The target is ribose-5-phosphate isomerase B.

Target sequence: MPKASTLDTESITNPRRTMSTPRVHIATDHAGLELSAHLISHLGDRGYEVIDHGPSSYDPEDDYPAFCIHAAQAAMADTKAGVFALGIVLGGSGNGEQIAANKVEGIRAALVWNLETAKLAREHNDANVVAVGGRQHSVDEATGLIEAFLAEPFSDGERHVRRIGKIAHFEQTGQVQD

Starting minibinder: DDEYFELLFQFDDEELERYFRENPGDAEAMLEQFGAPPSPKAELVYQRVEAIARKAGLSYPRPR

The predicted pose of the binder on its target:
């Protein structure tokens, strides 16, 4: 029974693991420094390459949009260069960070608040940025949601590809497709 | 200490300032816990705690 299928399975499981491990771009403002520091250390220990888009100094008056937009832009630049990359944006509710990231063409930023929404964001929507509201979760819970998001593949389902394509079409042309 | 990390994660700067005024020993303990940060990003956590402790009227020397 373990005939040619064993060799085919070995070929299938070979280096797709390395291609499925994203480079990670992370951003927050002063309010998310603790979770960001934890995630950079934790994900680094788990083998992720994590790139921090700020802040790089403590400023109690800083504003999240520039940091989040820079992380989203970097994830898109990696994607355009053929590098698998995902983003993490952190905030109190995560809403503003999600909104800001979504202004970058090609970004699909998803706010997640439980394991199901974290997995579905990838599986159904090919989300490339995850937003988490820090005030809604413990550090361990937020970390678990983010890890689930980072590890979940897009399903490539026809209906999902089609719907994502309609979003991209509007971004690129300004025209709505039914 | 997981408890202090959770407080920093949950509290905004105003909430943390009030907490430090009511719990100055915890401010000192956080500064000791985060005073030898393992990374540049963790240094920013220390800087946040120190700045807020100072706004709360507290001043502690940085651990060496």
């Amino acid at each position: 029974m373990p005939k040619a299928s064993t060799l085919d399975t070995e070929s299938i499981t070979n280096p797709r693991r390395t291609m499925s491990t994203p480079r990670v771009h992370i951003a927050t403002d002063h309010a998310g420094l603790e979770l960001s520091a934890h995630l950079i250390s934790h994900l680094g220990d788990r083998g992720y390459e994590v790139i921090d888009h700020g802040p790089s100094s403590y400023d109690p008056e800083d504003d999240y949009p520039a940091f989040c937009i820079h992380a989203a832009q970097a994830a898109m630049a990696d994607t355009k260069a053929g590098v698998f990359a995902l983003g993490i944006v952190l905030g109190g509710s995560g809403n503003g960070e999600q909104i800001a990231a979504n202004k970058v063409e090609g970004i699909r930023a998803a706010l997640v608040w439980n394991l199901e929404t974290a997995k579905l964001a990838r599986e159904h929507n090919d989300a490339n940025v995850v937003a988490v509201g820090g005030r809604q979760h413990s550090v361990d819970e937020a970390t678990g949601l983010i890890e689930a998001f980072l590890a979940e593949p897009f399903s490539d389902g026809e209906r999902h590809v089609r719907r994502i394509g309609k979003i991209a079409h509007f971004e690129q042309t300004g025209q709505v497709q039914d | 200490d997981d408890e202090y990390f959770e407080l920093l994660f949950q509290f905004d700067d105003e909430e943390l300032e009030r907490y430090f005024r009511e719990n100055p020993g915890d401010a000192e303990a956080m500064l000791e816990q985060f005073g030898a940060p393992p990374s540049p990003k963790a240094e920013l956590v220390y800087q946040r705690v120190e700045a807020i402790a100072r706004k709360a009227g507290l001043s502690y020397p940085r651990p060496r």

All structures here are predicted, and each outcome comes from scoring a modelled interface rather than from a measurement.

## Design 1: L8F/R48D

In the starting binder, L8 on helix 1 rests against target E34, while R48 on helix 4 forms a salt bridge with E34 and contacts target Y58. The swapped design is inferior by the score and cannot be placed reliably. Aspartate would face E34 with a like charge, a likely cause, though the bulkier F8 may contribute.

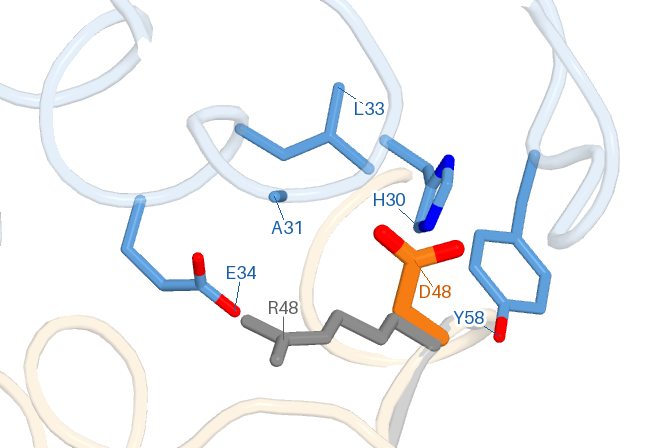
R48D, laid onto the earlier pose near target E34 and Y58, with the old side chain gray, the new one orange and target residues blue. Here and below, any dashes link polar atoms that lie close in one sampled model; only those that persist from model to model count as bonds in the text.

## Design 2: F9N/K41R

Binder F9, on helix 1, lies against target L35, G134, S138 and V139. K41, on helix 4, contacts target S36, A37 and I40, pairs with D52 and hydrogen-bonds to the G54 and P55 backbone. The result is a predicted loss, with an uncertain pose. Asparagine gives up a large nonpolar surface, and arginine, although still positive, may not fit where lysine does.

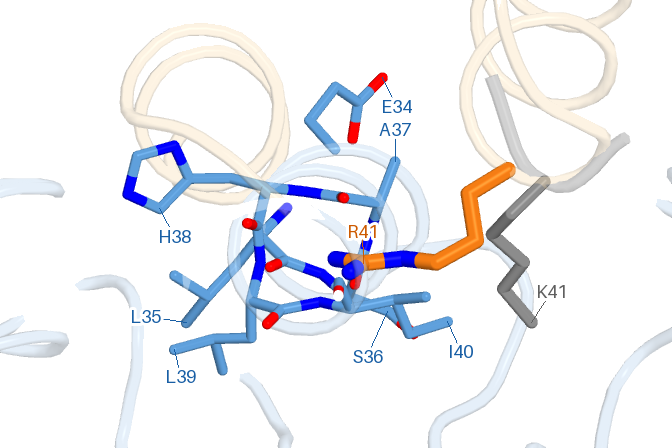
K41R, laid onto the earlier pose beside target S36, A37 and I40.

## Design 3: A51Y/I52Y

Both binder positions lie on helix 4, where A51 sits against target Y58 and I52 only grazes it. The modelled interface deteriorates, and no dependable pose emerges. Two adjacent aromatic rings may be more than the space around Y58 can hold.

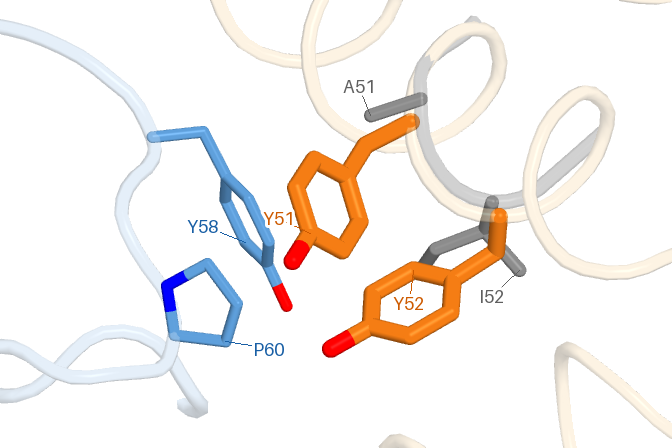
A51Y/I52Y with target Y58 and P60.

## Design 4: E6Q/F9Y

On binder helix 1, E6 contacts target S138 and V139 and hydrogen-bonds to the V139 backbone, while F9 covers target L35, G134, S138 and V139. This design is superior by the score and becomes the current lead.

Y9 keeps the phenylalanine's contacts, adds target E34 and hydrogen-bonds to the G134 backbone, whereas Q6 only brushes S138 and V139. A ring that preserves the packing while offering a hydroxyl is a plausible explanation, but the two swaps are not tested apart.

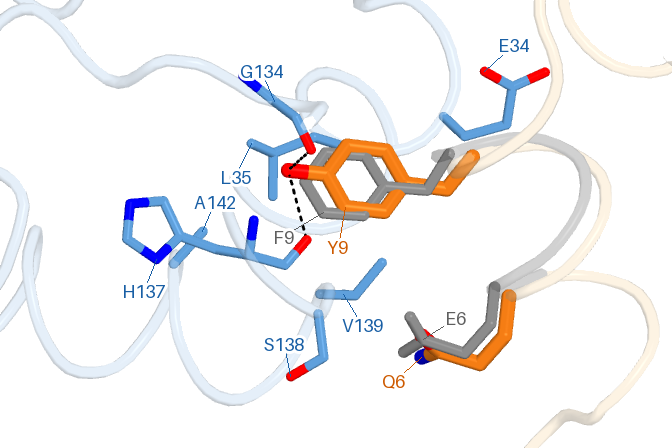
E6Q/F9Y with target E34, L35, G134, S138 and V139.

## Design 5: Q6K/R48S/I52L

In the current lead, Q6 lightly contacts target S138 and V139, R48 pairs with target E34 and lies against Y58, and I52 skims Y58. The swaps bring a large predicted loss and leave the placement unresolved. Serine can supply neither the charge nor the reach of R48, making it the main suspect.

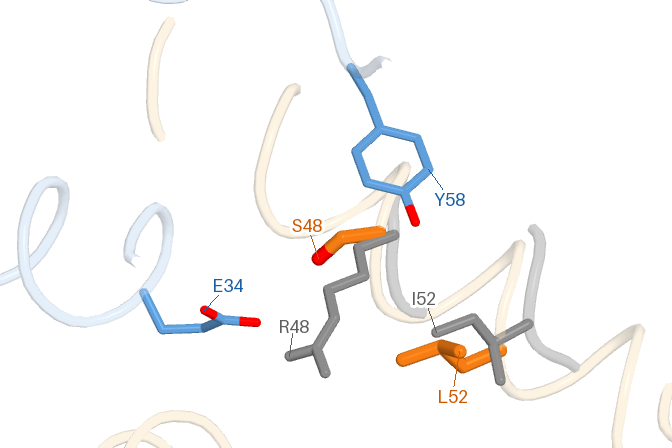
R48S and I52L with target E34 and Y58.

## Design 6: F5W/Q6D/E15I

Binder F5, on helix 1, meets target E34, H38 and V139, and Q6 sits at the edge of S138 and V139. E15, on helix 2, forms a salt bridge with target R135. The score is about level, so the current lead stays.

W5 contacts target E34 and A37, and D6 contacts S138 and hydrogen-bonds to the V139 backbone. I15 has no lasting partner, and binder Y9 loses its hydrogen bond to target G134. Either the lost polar contacts matter little or the new contacts offset them.

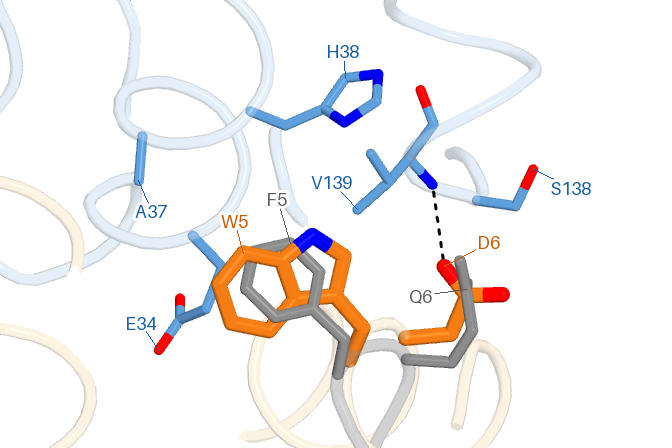
F5W and Q6D with target E34, A37, H38, S138 and V139.

## Design 7: Y9D/E15I/R48Q

Binder Y9 spans target E34, L35, G134, S138 and V139, while E15 and R48 form salt bridges with target R135 and E34, respectively. The modelled interface deteriorates sharply, with no trustworthy pose. Since E15I was tolerated in design 6, the likelier causes are an acid replacing the ring on a partly nonpolar patch and the lost charge at 48.

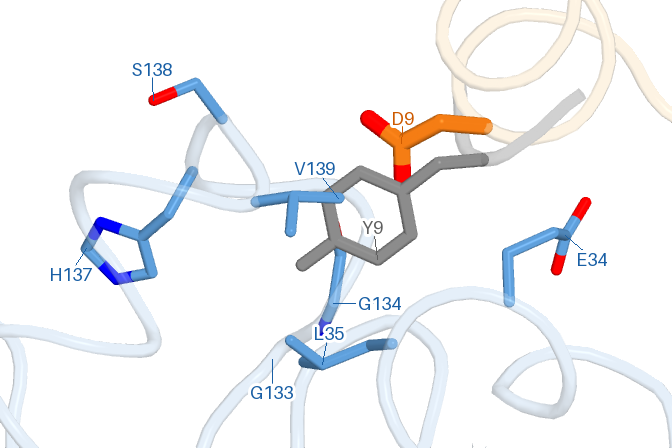
Y9D with target E34, L35, G134 and V139.

## Design 8: Q10D/Q47N

Binder Q10, on helix 1, hydrogen-bonds to the backbone of target H137, and Q47, on helix 4, does the same with target Y58. The design is inferior by the score, and its pose is uncertain. Both replacements are one carbon shorter and may fall short of those partners. Aspartate also lacks glutamine's hydrogen-bond donor.

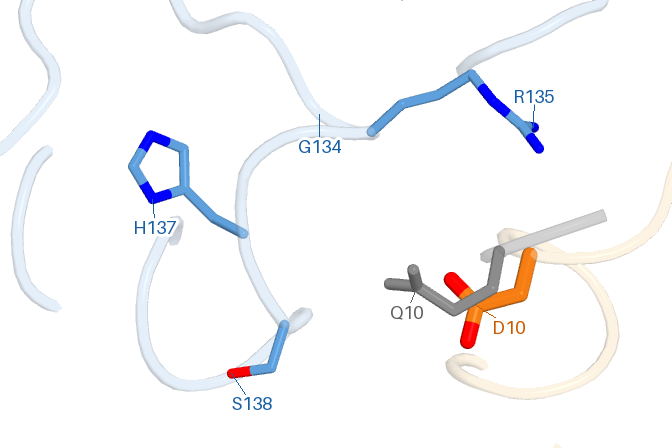
Q10D with target R135, H137 and S138.

## Design 9: Y9E/F11E/K41H

Binder Y9 covers the target patch around L35 and V139, loop residue F11 grazes target R135, and K41 reaches past target S36, A37 and I40 to D52. A large predicted loss follows, without a reliable placement. Glutamate probably suits the patch poorly, and histidine, shorter than lysine and mostly neutral, is unlikely to maintain the D52 salt bridge.

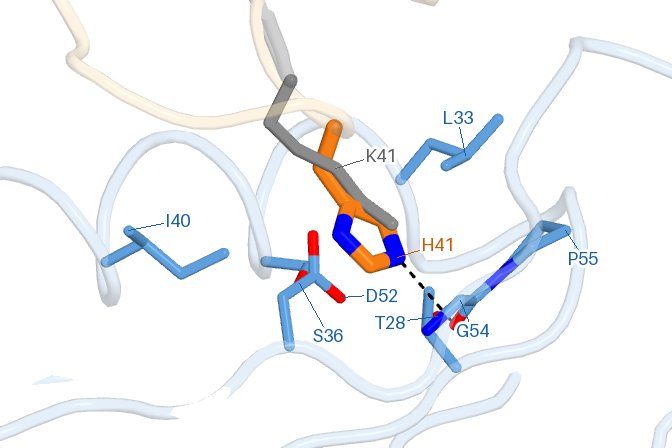
K41H with target S36, I40, D52, G54 and P55.

## Design 10: L8N/L44W

Binder L8 lies against target E34, and L44, on helix 4, nestles against target L33, S56 and S57. By the score this design is far inferior, and the prediction settles on no pose. Tryptophan may be too large for the leucine's space, while asparagine removes nonpolar surface and favors helices less.

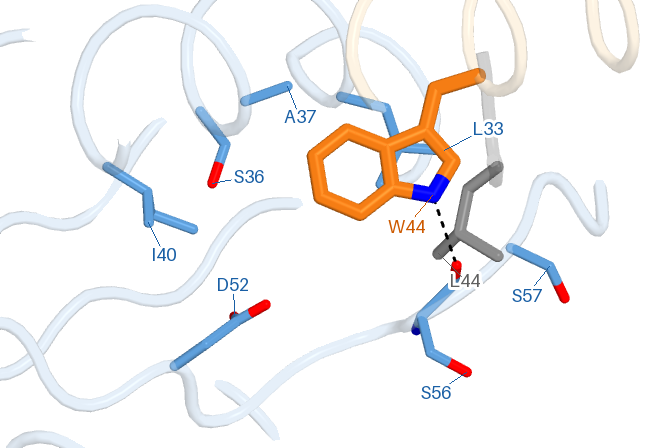
L44W with target L33, S56 and S57.

## Design 11: F5Y/I52V/R54K

Binder F5 contacts target E34, H38 and V139. On helix 4, I52 brushes target Y58 and R54 has no consistent partner. The modelled interface improves greatly, and this design becomes the current lead.

Y5 now meets target E34, A37 and H38, V52 still skims Y58, and K54 stays clear of the target. Binder L44 gains target P55, while Y9 loses S138 and K41 loses its packing against D52 and its G54 hydrogen bond, though the salt bridge remains. The binder may be seated slightly differently, but these small shifts do not explain so large a gain.

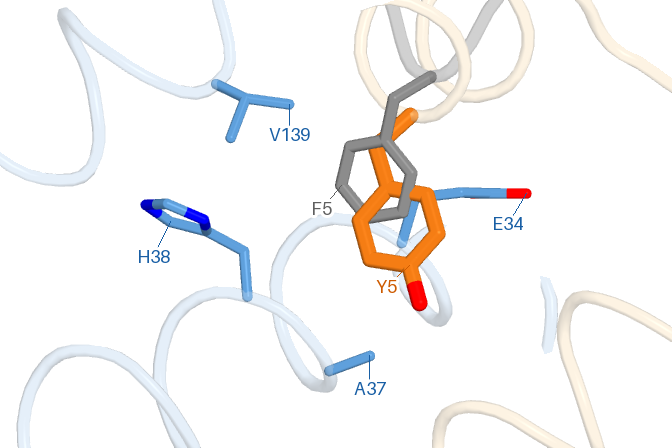
F5Y with target E34, A37, H38 and V139.

## Design 12: F11E/R48Q

Binder F11 makes glancing contact with target R135, and R48 engages target E34 and Y58. The predicted loss is large, and the binder's position becomes uncertain. Glutamine can hydrogen-bond but cannot form a salt bridge, which again points to the charge at 48. Losing the F11 ring could also matter.

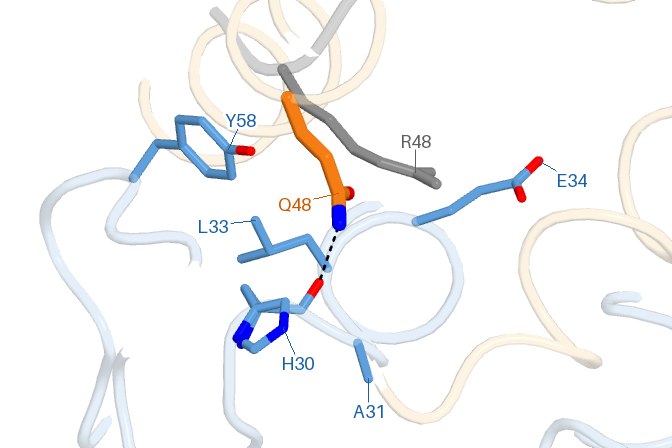
R48Q with target L33, E34 and Y58.

## Design 13: D1M/E28R/A51Q

Binder D1, at the N-terminus, and E28, on helix 3, make no sustained target contact, while A51 lies against target Y58. The modelled interface is essentially unchanged, and the swaps are not kept. M1 and R28 remain off the target, and Q51 keeps the Y58 contact. Position 51 seems to have room for a flexible side chain.

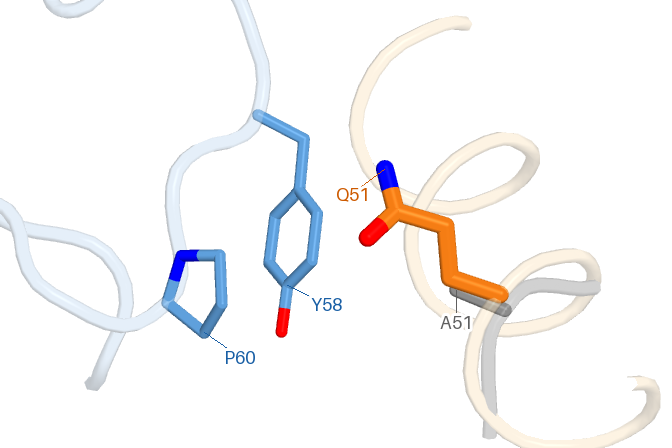
A51Q with target Y58 and P60.

## Design 14: D1M/L7I/P37Q

Binder D1, L7 on helix 1 and P37 in a loop all lack a regular target partner. The score shows neither a predicted gain nor a loss, so the current lead stands. The replacements also stay off the target, which probably explains the flat result, although binder K41 loses its contact with target S36.

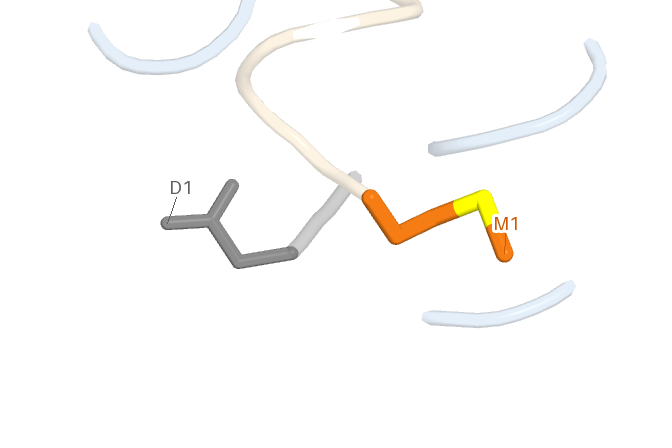
D1M, with the old binder laid onto the new pose and no target residue near enough to draw.

## Design 15: D12E/K41F

Binder loop residue D12 just reaches target R135. K41 contacts target S36, A37 and I40, pairs with D52 and hydrogen-bonds to the P55 backbone. The modelled interface deteriorates badly, leaving no dependable pose. D12E is conservative, so suspicion falls on phenylalanine, which can make neither of the lysine's polar interactions.

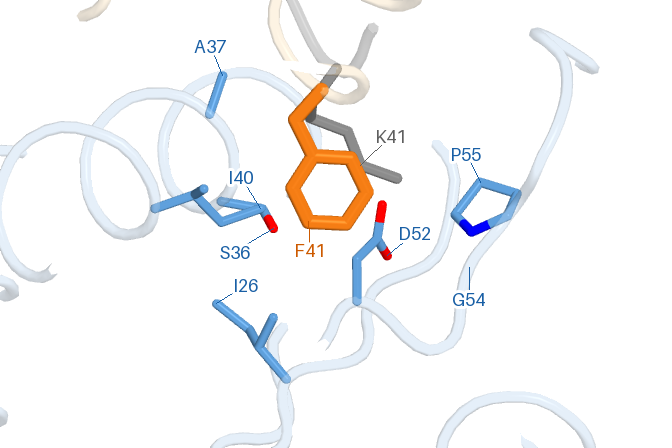
K41F with target S36, A37, I40, D52 and P55.

## Design 16: Y9N/Q47M/R48A

Binder Y9 rests on target E34, L35, G134 and V139. Q47 and R48 both contact target Y58, and R48 also pairs with E34. This design is far inferior by the score and cannot be positioned with confidence. Removing both the ring at 9 and the charge at 48 probably undermines helices 1 and 4 together.

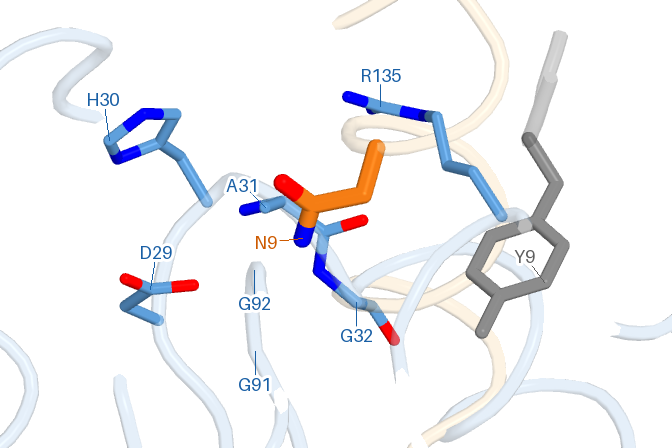
Y9N, laid onto the earlier pose near target H30, A31, G32 and R135.

## Design 17: E15Q/Y60F/P63V

In the current lead, binder E15 no longer holds a steady contact with the target, and neither Y60 nor P63, in the C-terminal loop, has one. The outcome is a predicted gain, and the swaps are kept.

None of the new residues engages the target either, while binder Y5 loses target H38 and Q47 loses target Y58. The contacts do not account for the improvement.

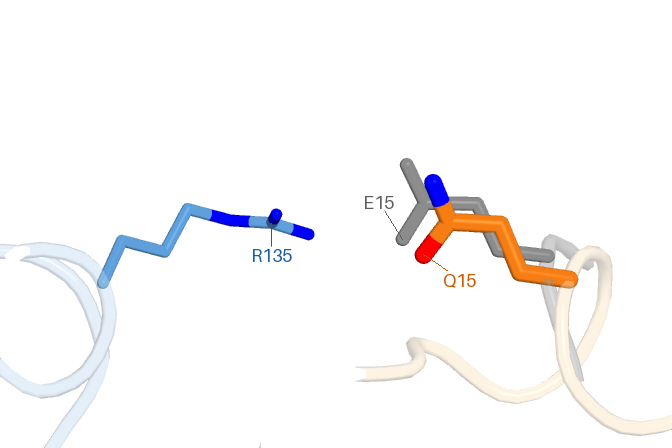
E15Q with target R135.

## What the predictions favor

Design 17 is the best overall, far superior to the start by the score and with a confidently modelled interface. It carries F5Y/E6Q/F9Y/E15Q/I52V/R54K/Y60F/P63V.

Final minibinder: DDEYYQLLYQFDDEQLERYFRENPGDAEAMLEQFGAPPSPKAELVYQRVEAVAKKAGLSFPRVR

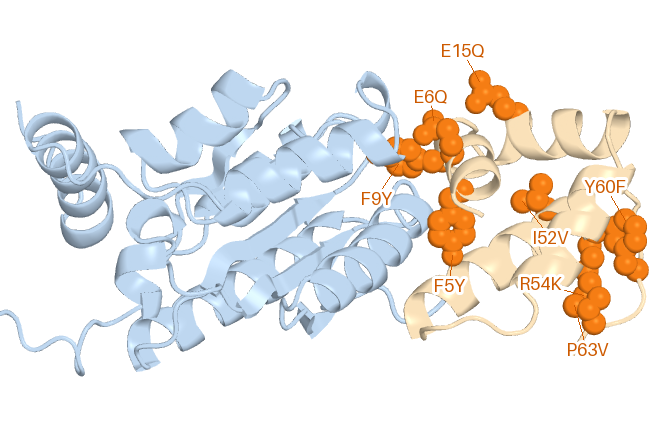
The final complex, with the target pale blue, the binder pale orange and side chains that differ from the start as orange spheres.

Binder helices 1 and 4 carry the modelled interface. Every design combines swaps, so preferences at individual positions are inferences.

On helix 1, the predictions favor aromatic rings at 5, against target E34 and A37, and at 9, against target L35, G134 and V139. Tyrosine fills both places in the best design. L8 adds contact with target E34, and position 6 accepts glutamine or an acid beside target S138 and V139. Nearby, D13 on helix 2 hydrogen-bonds to target Y58.

On helix 4, the predictions favor two positive residues: lysine at 41 for target D52 and the P55 backbone, and arginine at 48 for target E34 and Y58. Between them, the medium-sized nonpolar L44 and V45 cover target L33. Alanine or glutamine at 51 suits the contact with target Y58.

The changes to avoid are replacing K41, even with arginine, removing the charge at 48, and putting asparagine or an acid at 9, all of which appear only in designs with predicted losses. With less evidence, the predictions also disfavor tryptophan at 44, paired tyrosines at 51 and 52, replacing L8, and shortening Q10 and Q47 together.